Designing a minibinder against a bacterial DUF4783 protein

The target is a bacterial DUF4783 domain-containing protein, possibly just one domain of it. The site spans a helical stretch near its N-terminus and a group of strands bearing both hydrophobic and charged side chains.

Target sequence: MYNNIQFIVKRYSINLMLLIIMSINSSFINQENTIEKIKKAIEITSPREIINLLHDDYELNIENELINSNKNKTELVLKNFFDQQPLKTLNFIHEGEVNNEINYILAEYKTETSSYSIIIFIKKKFDNLKISRLIINKE

Starting binder, a helical design of 90 residues: DEEAEKKVKELIEQLEESKKKLEEAYNNKDDKTAELIIEHYQLAVQLANVLALMGGDASVEDPQILYKFFKWLKEIVEKYQKQLEEEEEQ

Here is the predicted structure of the unmutated complex.
Amino acid sequence: MYNNIQFIVKRYSINLMLLIIMSINSSFINQENTIEKIKKAIEITSPREIINLLHDDYELNIENELINSNKNKTELVLKNFFDQQPLKTLNFIHEGEVNNEINYILAEYKTETSSYSIIIFIKKKFDNLKISRLIINKE
Amino acid sequence: DEEAEKKVKELIEQLEESKKKLEEAYNNKDDKTAELIIEHYQLAVQLANVLALMGGDASVEDPQILYKFFKWLKEIVEKYQKQLEEEEEQ
């Protein structure tokens, strides 16, 4: 009948890889409403929505330009970036959680001409998750 | 913390070696390819955990390396999955 044990092992292995790589974090841990808000703020490229999600002691790093705790400047810098590099495709590569206190998100931000990495670290402040670091670098 | 920075360096070395082994296994259609993908993923998660706990102290290594390892792994998984799907049609 179907006597290819190597084929069966490969199918089992690929199912495990799918669980690990594509969606394992999101399927077993109910994402907090805030994590989805953060992902959506990036998807719609909204500087205002992003600054509303920033921790008081946040860091923005765009191509080695650092901004700390200055939301007005951050909004302007993000607006300029999104205007100069309009999003074409956003791909969330991986996300995870450490010690129930820190979340992180890795995403690929593709434009018509360029590709950027986005790395987001998220920490709790009392009962709320807030972005502690937002790092954007051209690939 | 010097101990965390040492662990980051060790994990990066292990990930580079794992990447090389995984590329060779994939290119040779070695039966160990799936096992090596899982091992590489586990190392990448360990690196992510250490970097997240350091709180963004970029004394030695840039978190960009974490993005590169996960992106590369995702690409290999997608290639391997397509290879298996093509074999299934036969």

All structures and binding effects here are model predictions, not experimental findings. Substitutions are always in the binder, and each round is made from, and compared with, the best design so far.

1. Q: What do K71E and L84F, both in helix 3, do? A: They are predicted to weaken binding greatly. Binder Lys71 forms salt bridges with target Glu108 and Glu139, whereas Glu71 brings a like charge near Glu108. That repulsion probably outweighs Phe84's new packing against target Lys10 and Ile14.

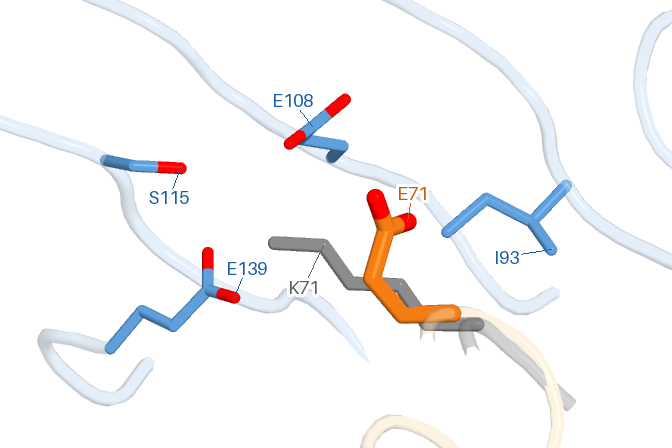
K71E near target Ile93, Glu108 and Glu139, with the old side chain gray, the new one orange and target residues blue. Only one of the repeated predictions is pictured each time, with dashes for its possible hydrogen bonds; the text follows the consensus of the predictions, so the two can differ.

2. Q: How do D31S in a loop and K74S in helix 3 fare? A: The score is about level. Binder Asp31 only grazes target Lys10, and Lys74 only brushes the strand around target Ile93, so the shorter serines seem to give up little.

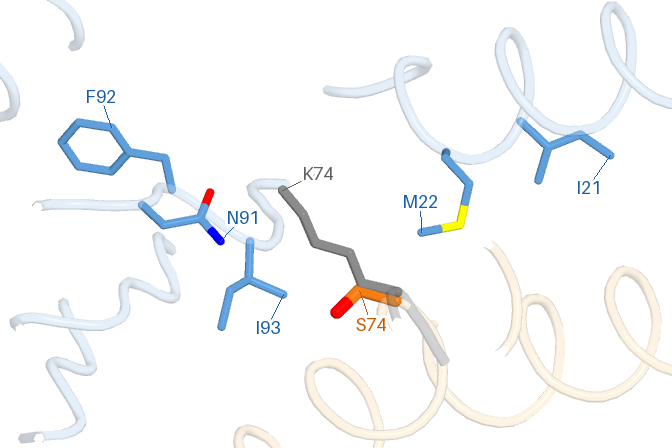
K74S beside target Asn91, Phe92 and Ile93.

3. Q: What follows from G55M in a loop and E88S in helix 3? A: Predicted binding hardly moves. Met55 lies against target Phe121 and Arg133, adding packing that glycine cannot offer, while Ser88 loses the glutamate's salt bridge to target Arg11. The effects may cancel, or both may be small.

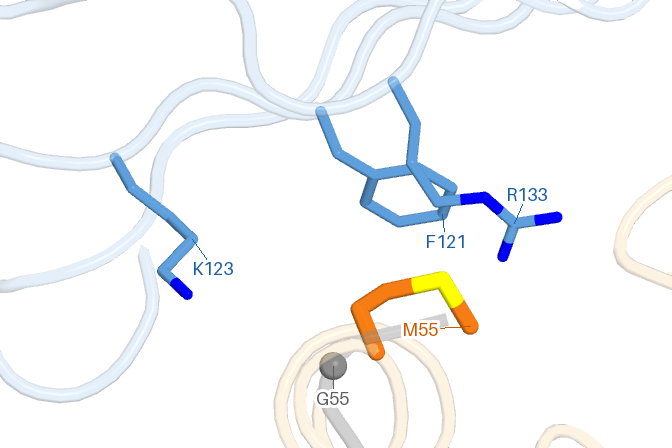
G55M with target Phe121, Lys123 and Arg133.

4. Q: What about G56Y in a loop with Y67S in helix 3? A: This design is far inferior by the score. Binder Tyr67 rests against target Ile93, Glu108, Ser117 and Ile119 and hydrogen-bonds to Glu139. Little Ser67 scarcely reaches that surface, the likely cause, and Tyr56 offers only glancing contact in return.

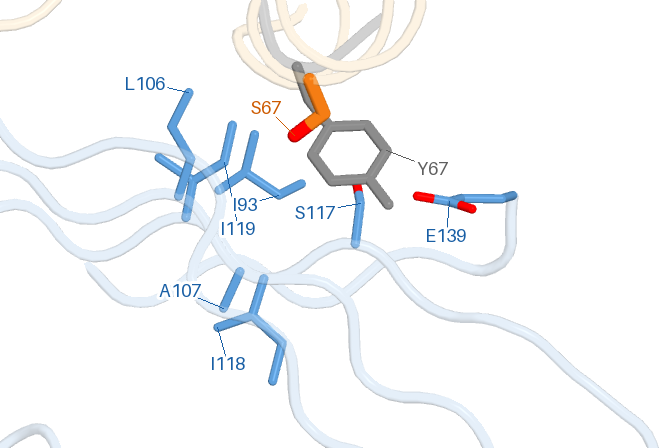
Y67S facing target Ile93, Ser117, Ile119 and Glu139.

5. Q: What happens with V77K and L84M in helix 3? A: They are predicted to be harmless, with no gain. The longer Lys77 reaches target Ile21, and Met84 settles against target Leu18, but binder Tyr41 loses its hold on Ile21. Contacts on this target helix appear to be traded without net benefit.

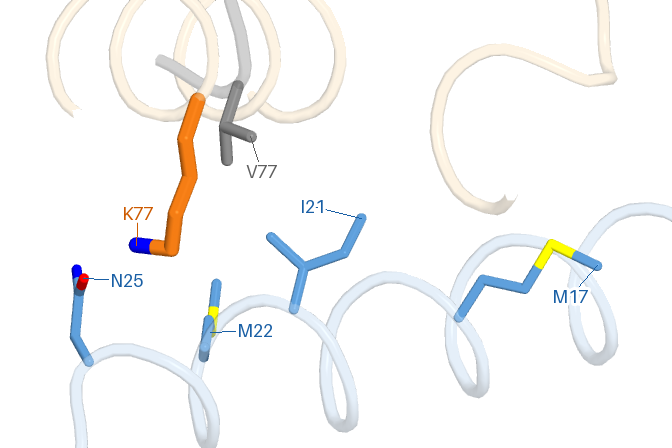
V77K near target Met17, Ile21 and Met22.

6. Q: How does helix 3 take Y67T and K74W? A: The pair is predicted to diminish binding. Thr67 hydrogen-bonds to target Ser117, and Trp74 to the backbone of target Ile93. These bonds apparently cannot replace the tyrosine's broad packing and its link to target Glu139.

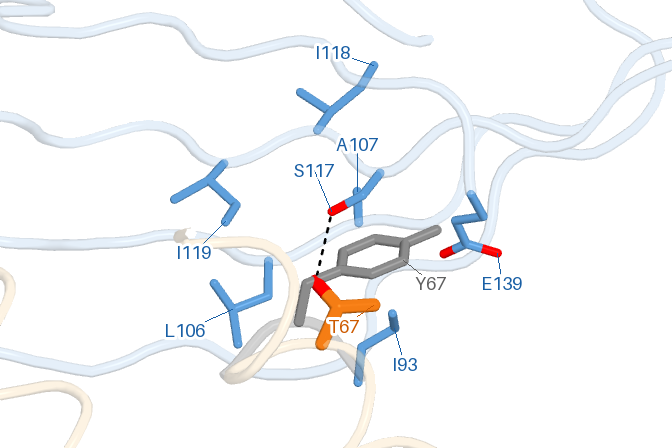
Y67T with target Ile93, Ser117 and Glu139.

7. Q: And Y67W with L73A, in the same helix? A: The result is inferior by the score. Trp67 covers the same target residues as tyrosine, but its hydrogen bond shifts from target Glu139 to the Ala107 backbone, and binder Lys71 loses its bridge to Glu139. Position 73 stays clear of the target, so aromatic bulk alone seems insufficient.

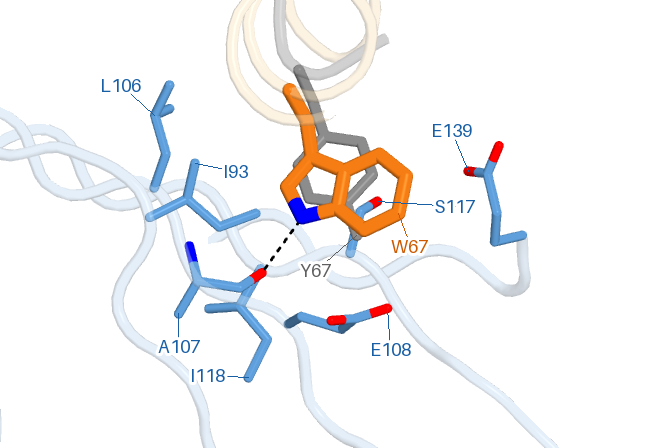
Y67W among target Ile93, Ala107, Glu108 and Glu139.

8. Q: What comes of I37E in helix 2 and Q64H in helix 3? A: Binding is predicted to weaken. His64 keeps the glutamine's hydrogen bond to target Ser117. Binder Ile37 sits against target Met17, whereas Glu37 meets Leu18 and the binder shifts position. A charge may suit this greasy patch poorly, though the shift obscures the cause.

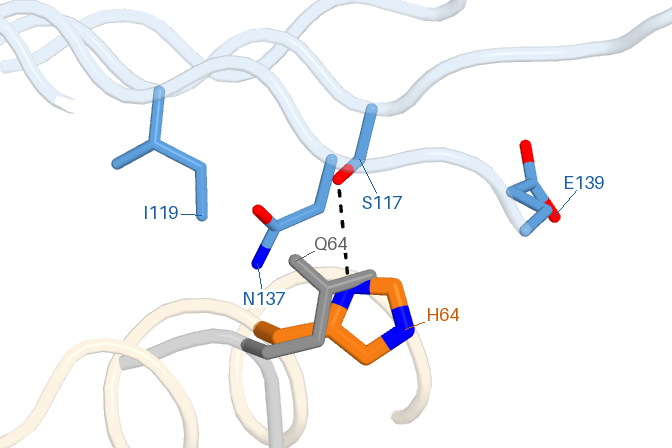
Q64H near target Ser117, Asn137 and Glu139.

9. Q: What is the effect of A52P in helix 2 and Y67M in helix 3? A: They are predicted to be very harmful. Met67 still touches target Ile93 and Ser117 but loses Glu108, Ile119 and Glu139. Pro52 adds target Ile102 to the alanine's contact with Phe121, yet proline can distort a helix. Either substitution could be responsible.

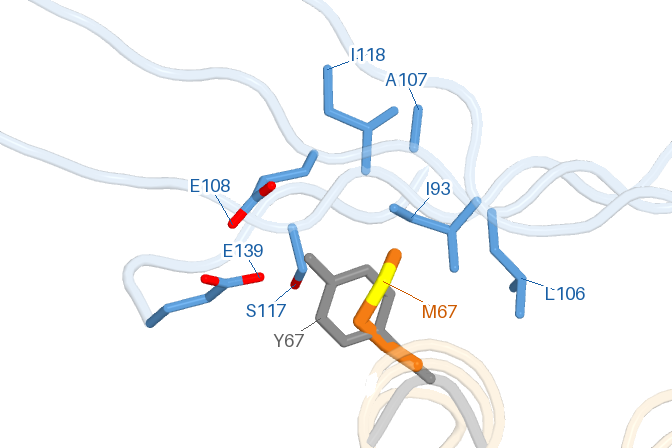
Y67M against target Ile93, Leu106, Ala107 and Ser117.

10. Q: Where do Y67F and E87N, in helix 3, leave the design? A: It is inferior by the score. Phe67 keeps much of the ring's packing, though not with target Ile119, and has no hydroxyl to bond with target Glu139. Position 87 makes no lasting contact either way, which suggests that the hydroxyl matters.

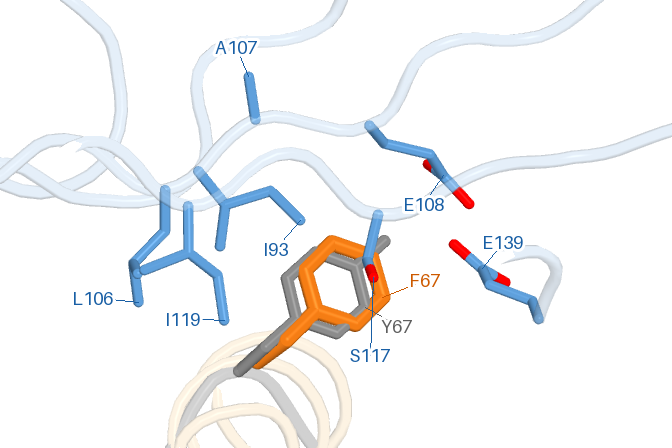
Y67F with target Ile93, Glu108, Ile119 and Glu139.

11. Q: What do Y41F in helix 2 and L66R in helix 3 bring? A: Predicted binding diminishes sharply. Beforehand, binder Tyr41 touches target Ile21 and His94, and Leu66 meets target Leu106. Afterwards the binder cannot be placed reliably, so there are no new contacts to compare. Forcing charged arginine against a leucine is a plausible but unproven cause.

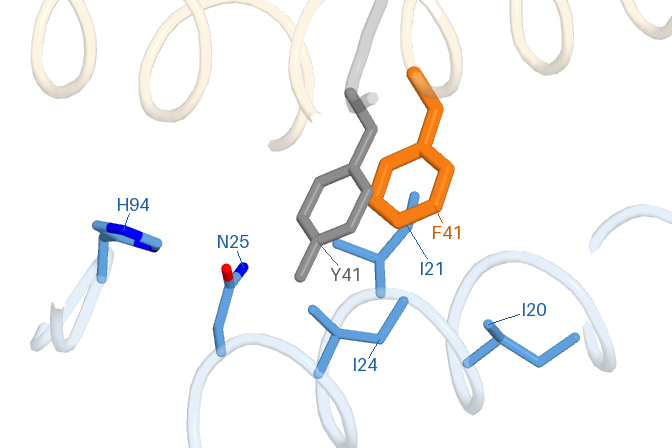
Y41F near target Ile21, Ile24 and His94.

12. Q: What if N49D in helix 2 accompanies Y67F? A: This combination is predicted to be harmful. Asp49 stays against target Val98 and gains a hydrogen bond to target Tyr104, but Phe67 loses touch with target Glu108, Ile119 and Glu139. Phenylalanine now falls short alongside different partner substitutions, strengthening the case for tyrosine.

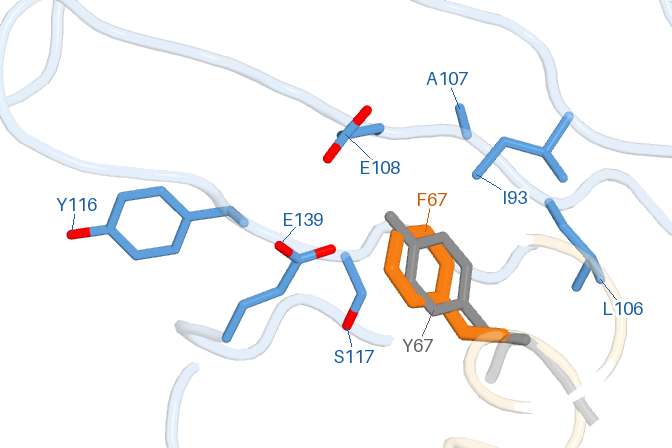
Y67F beside target Ile93, Ala107, Ser117 and Glu139.

13. Q: How do E17A in helix 1 and Q81I in helix 3 compare? A: The score is essentially unchanged. Binder position 17 stays out of the interface, and Ile81, like the glutamine, merely skims target Leu18. Extra hydrophobicity presumably achieves little without close contact.

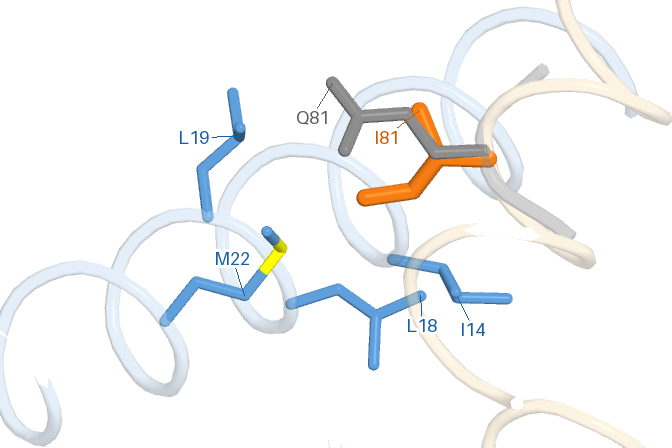
Q81I near target Ile14, Leu18 and Met22.

14. Q: What about D31Q in a loop and K71Y in helix 3? A: They are predicted to diminish binding. Gln31 remains marginal, near target Lys10. Tyr71 retains contact with target Ile93 and hydrogen-bonds to Glu108, but the lysine's salt bridges vanish, as does binder Tyr67's bond to target Glu139. Together with round 1, this suggests that the acidic patch prefers a positive charge.

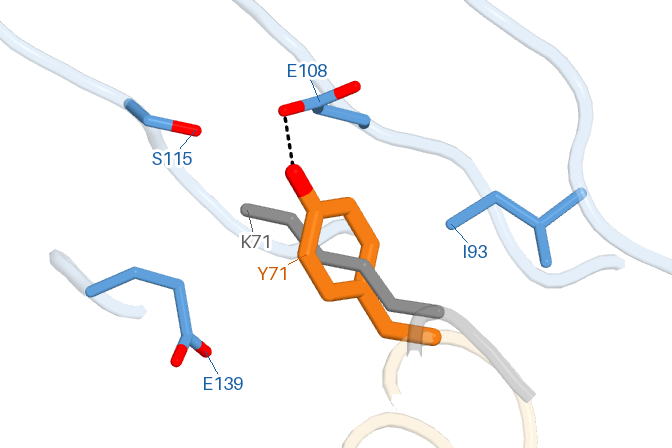
K71Y facing target Ile93, Glu108 and Glu139.

15. Q: What results from A34F in helix 2 and E85N in helix 3? A: Predicted binding stays much the same. Phe34 reaches target Met17, which alanine does not, while position 85 remains off the interface. The contacts do not explain why the added packing earns nothing.

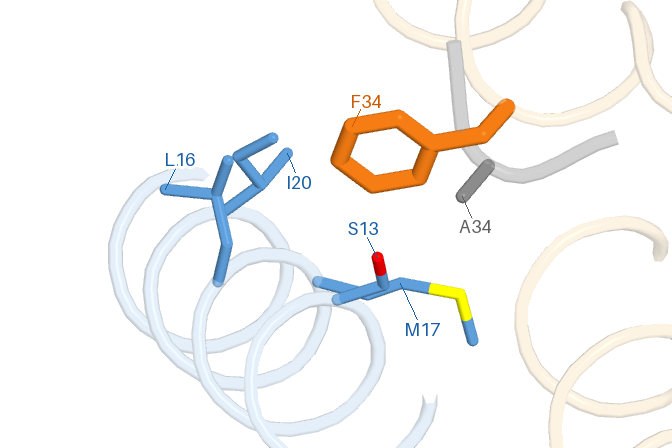
A34F near target Leu16, Met17 and Ile20.

16. Q: What do K6A in helix 1 and G55D in a loop do? A: They are predicted to boost binding, and both enter the best design so far. Where glycine only brushes target Arg133, Asp55 forms a salt bridge with target Lys123. Position 6 has no lasting target contact, and methionine at 55 brought no gain in round 3, so the charge pairing is the likely reason.

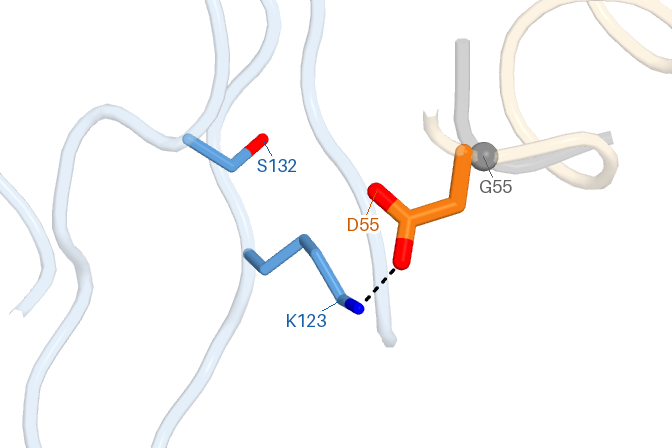
G55D with target Lys123 and Ser132.

17. Q: How do Y41E in helix 2 and P63A in helix 3 fare? A: The design is superior by the score, and both are carried forward. Glu41 keeps only target Ile21, giving up Ile24 and His94, and Ala63 keeps Ile119 but not Phe121 or Ile135. However, the backbones of binder Asp55 and Ala58 now hydrogen-bond to target Arg133, and binder Val60 meets target Ile135. Removing proline may let this segment settle, but the substitutions are not tested separately.

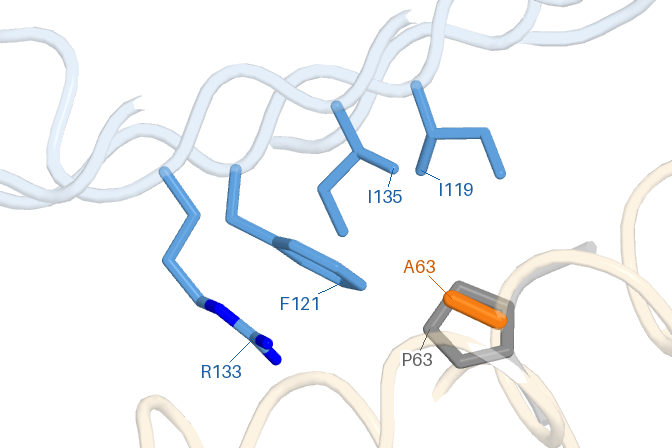
P63A among target Ile119, Phe121, Arg133 and Ile135.

18. Q: What follows from A34T and A52V in helix 2? A: They are predicted to be harmless but no better. Thr34 sits closer against target Ile14, and Val52 adds target Val98, Ile102 and Tyr104 to Phe121. Binder Lys71 loses some packing with target Glu139. The hydrophobic patch appears to accept valine without needing it.

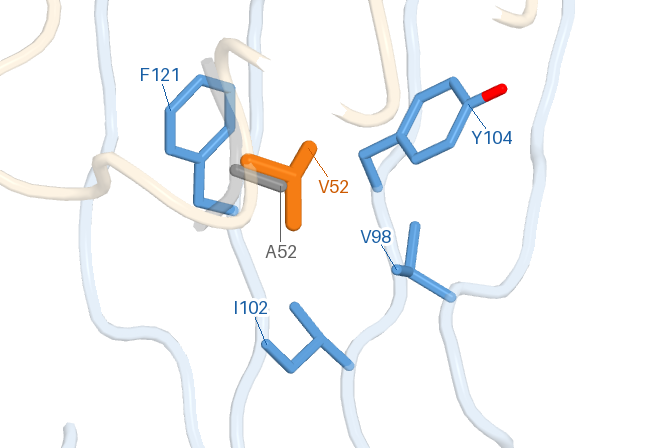
A52V with target Val98, Ile102, Tyr104 and Phe121.

19. Q: What happens with E41H in helix 2 and V77A in helix 3? A: The score remains about even. His41 touches target Ile21 just as glutamate does, and Ala77 only grazes target Leu18 and Ile21. A negative charge at binder position 41 therefore seems dispensable.

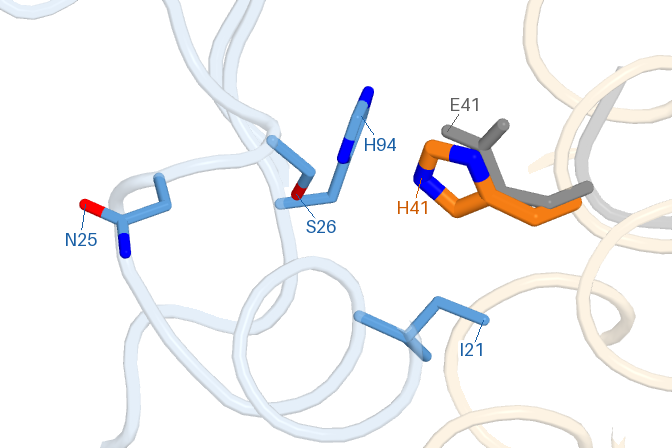
E41H near target Ile21, Asn25 and His94.

The best design overall comes from round 17 and carries K6A, Y41E, G55D and P63A. It is superior to the start by the score, with a confidently predicted interface.

Final sequence: DEEAEAKVKELIEQLEESKKKLEEAYNNKDDKTAELIIEHEQLAVQLANVLALMDGDASVEDAQILYKFFKWLKEIVEKYQKQLEEEEEQ

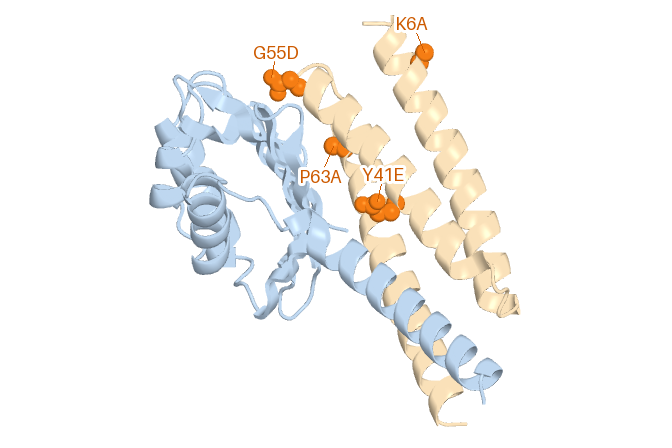
The final complex, with the target pale blue, the binder pale orange and side chains that differ from the start as orange spheres.

What does this target want from a binder? The predictions favor tyrosine at binder position 67, its ring on the strands and its hydroxyl on target Glu139; every design replacing it falls behind. They favor positively charged Lys71 beside target Glu108 and Glu139, and acidic Asp55 opposite target Lys123, with the loop backbone bonded to target Arg133. Ala63 and Glu41 are favored as a pair, though histidine appears to serve at 41 too.

Hydrophobic contacts complete the modelled interface: binder Leu66 and Phe70 on target Leu106, Ala52 on target Phe121, and Ile37 and Ile38 on the target helix. The predictions argue against an acidic or neutral replacement for Lys71 and, less certainly, against charges at 37 or 66 and proline at 52. Extra packing from binder positions 34, 77 and 84 brings no predicted gain in the pairs tried.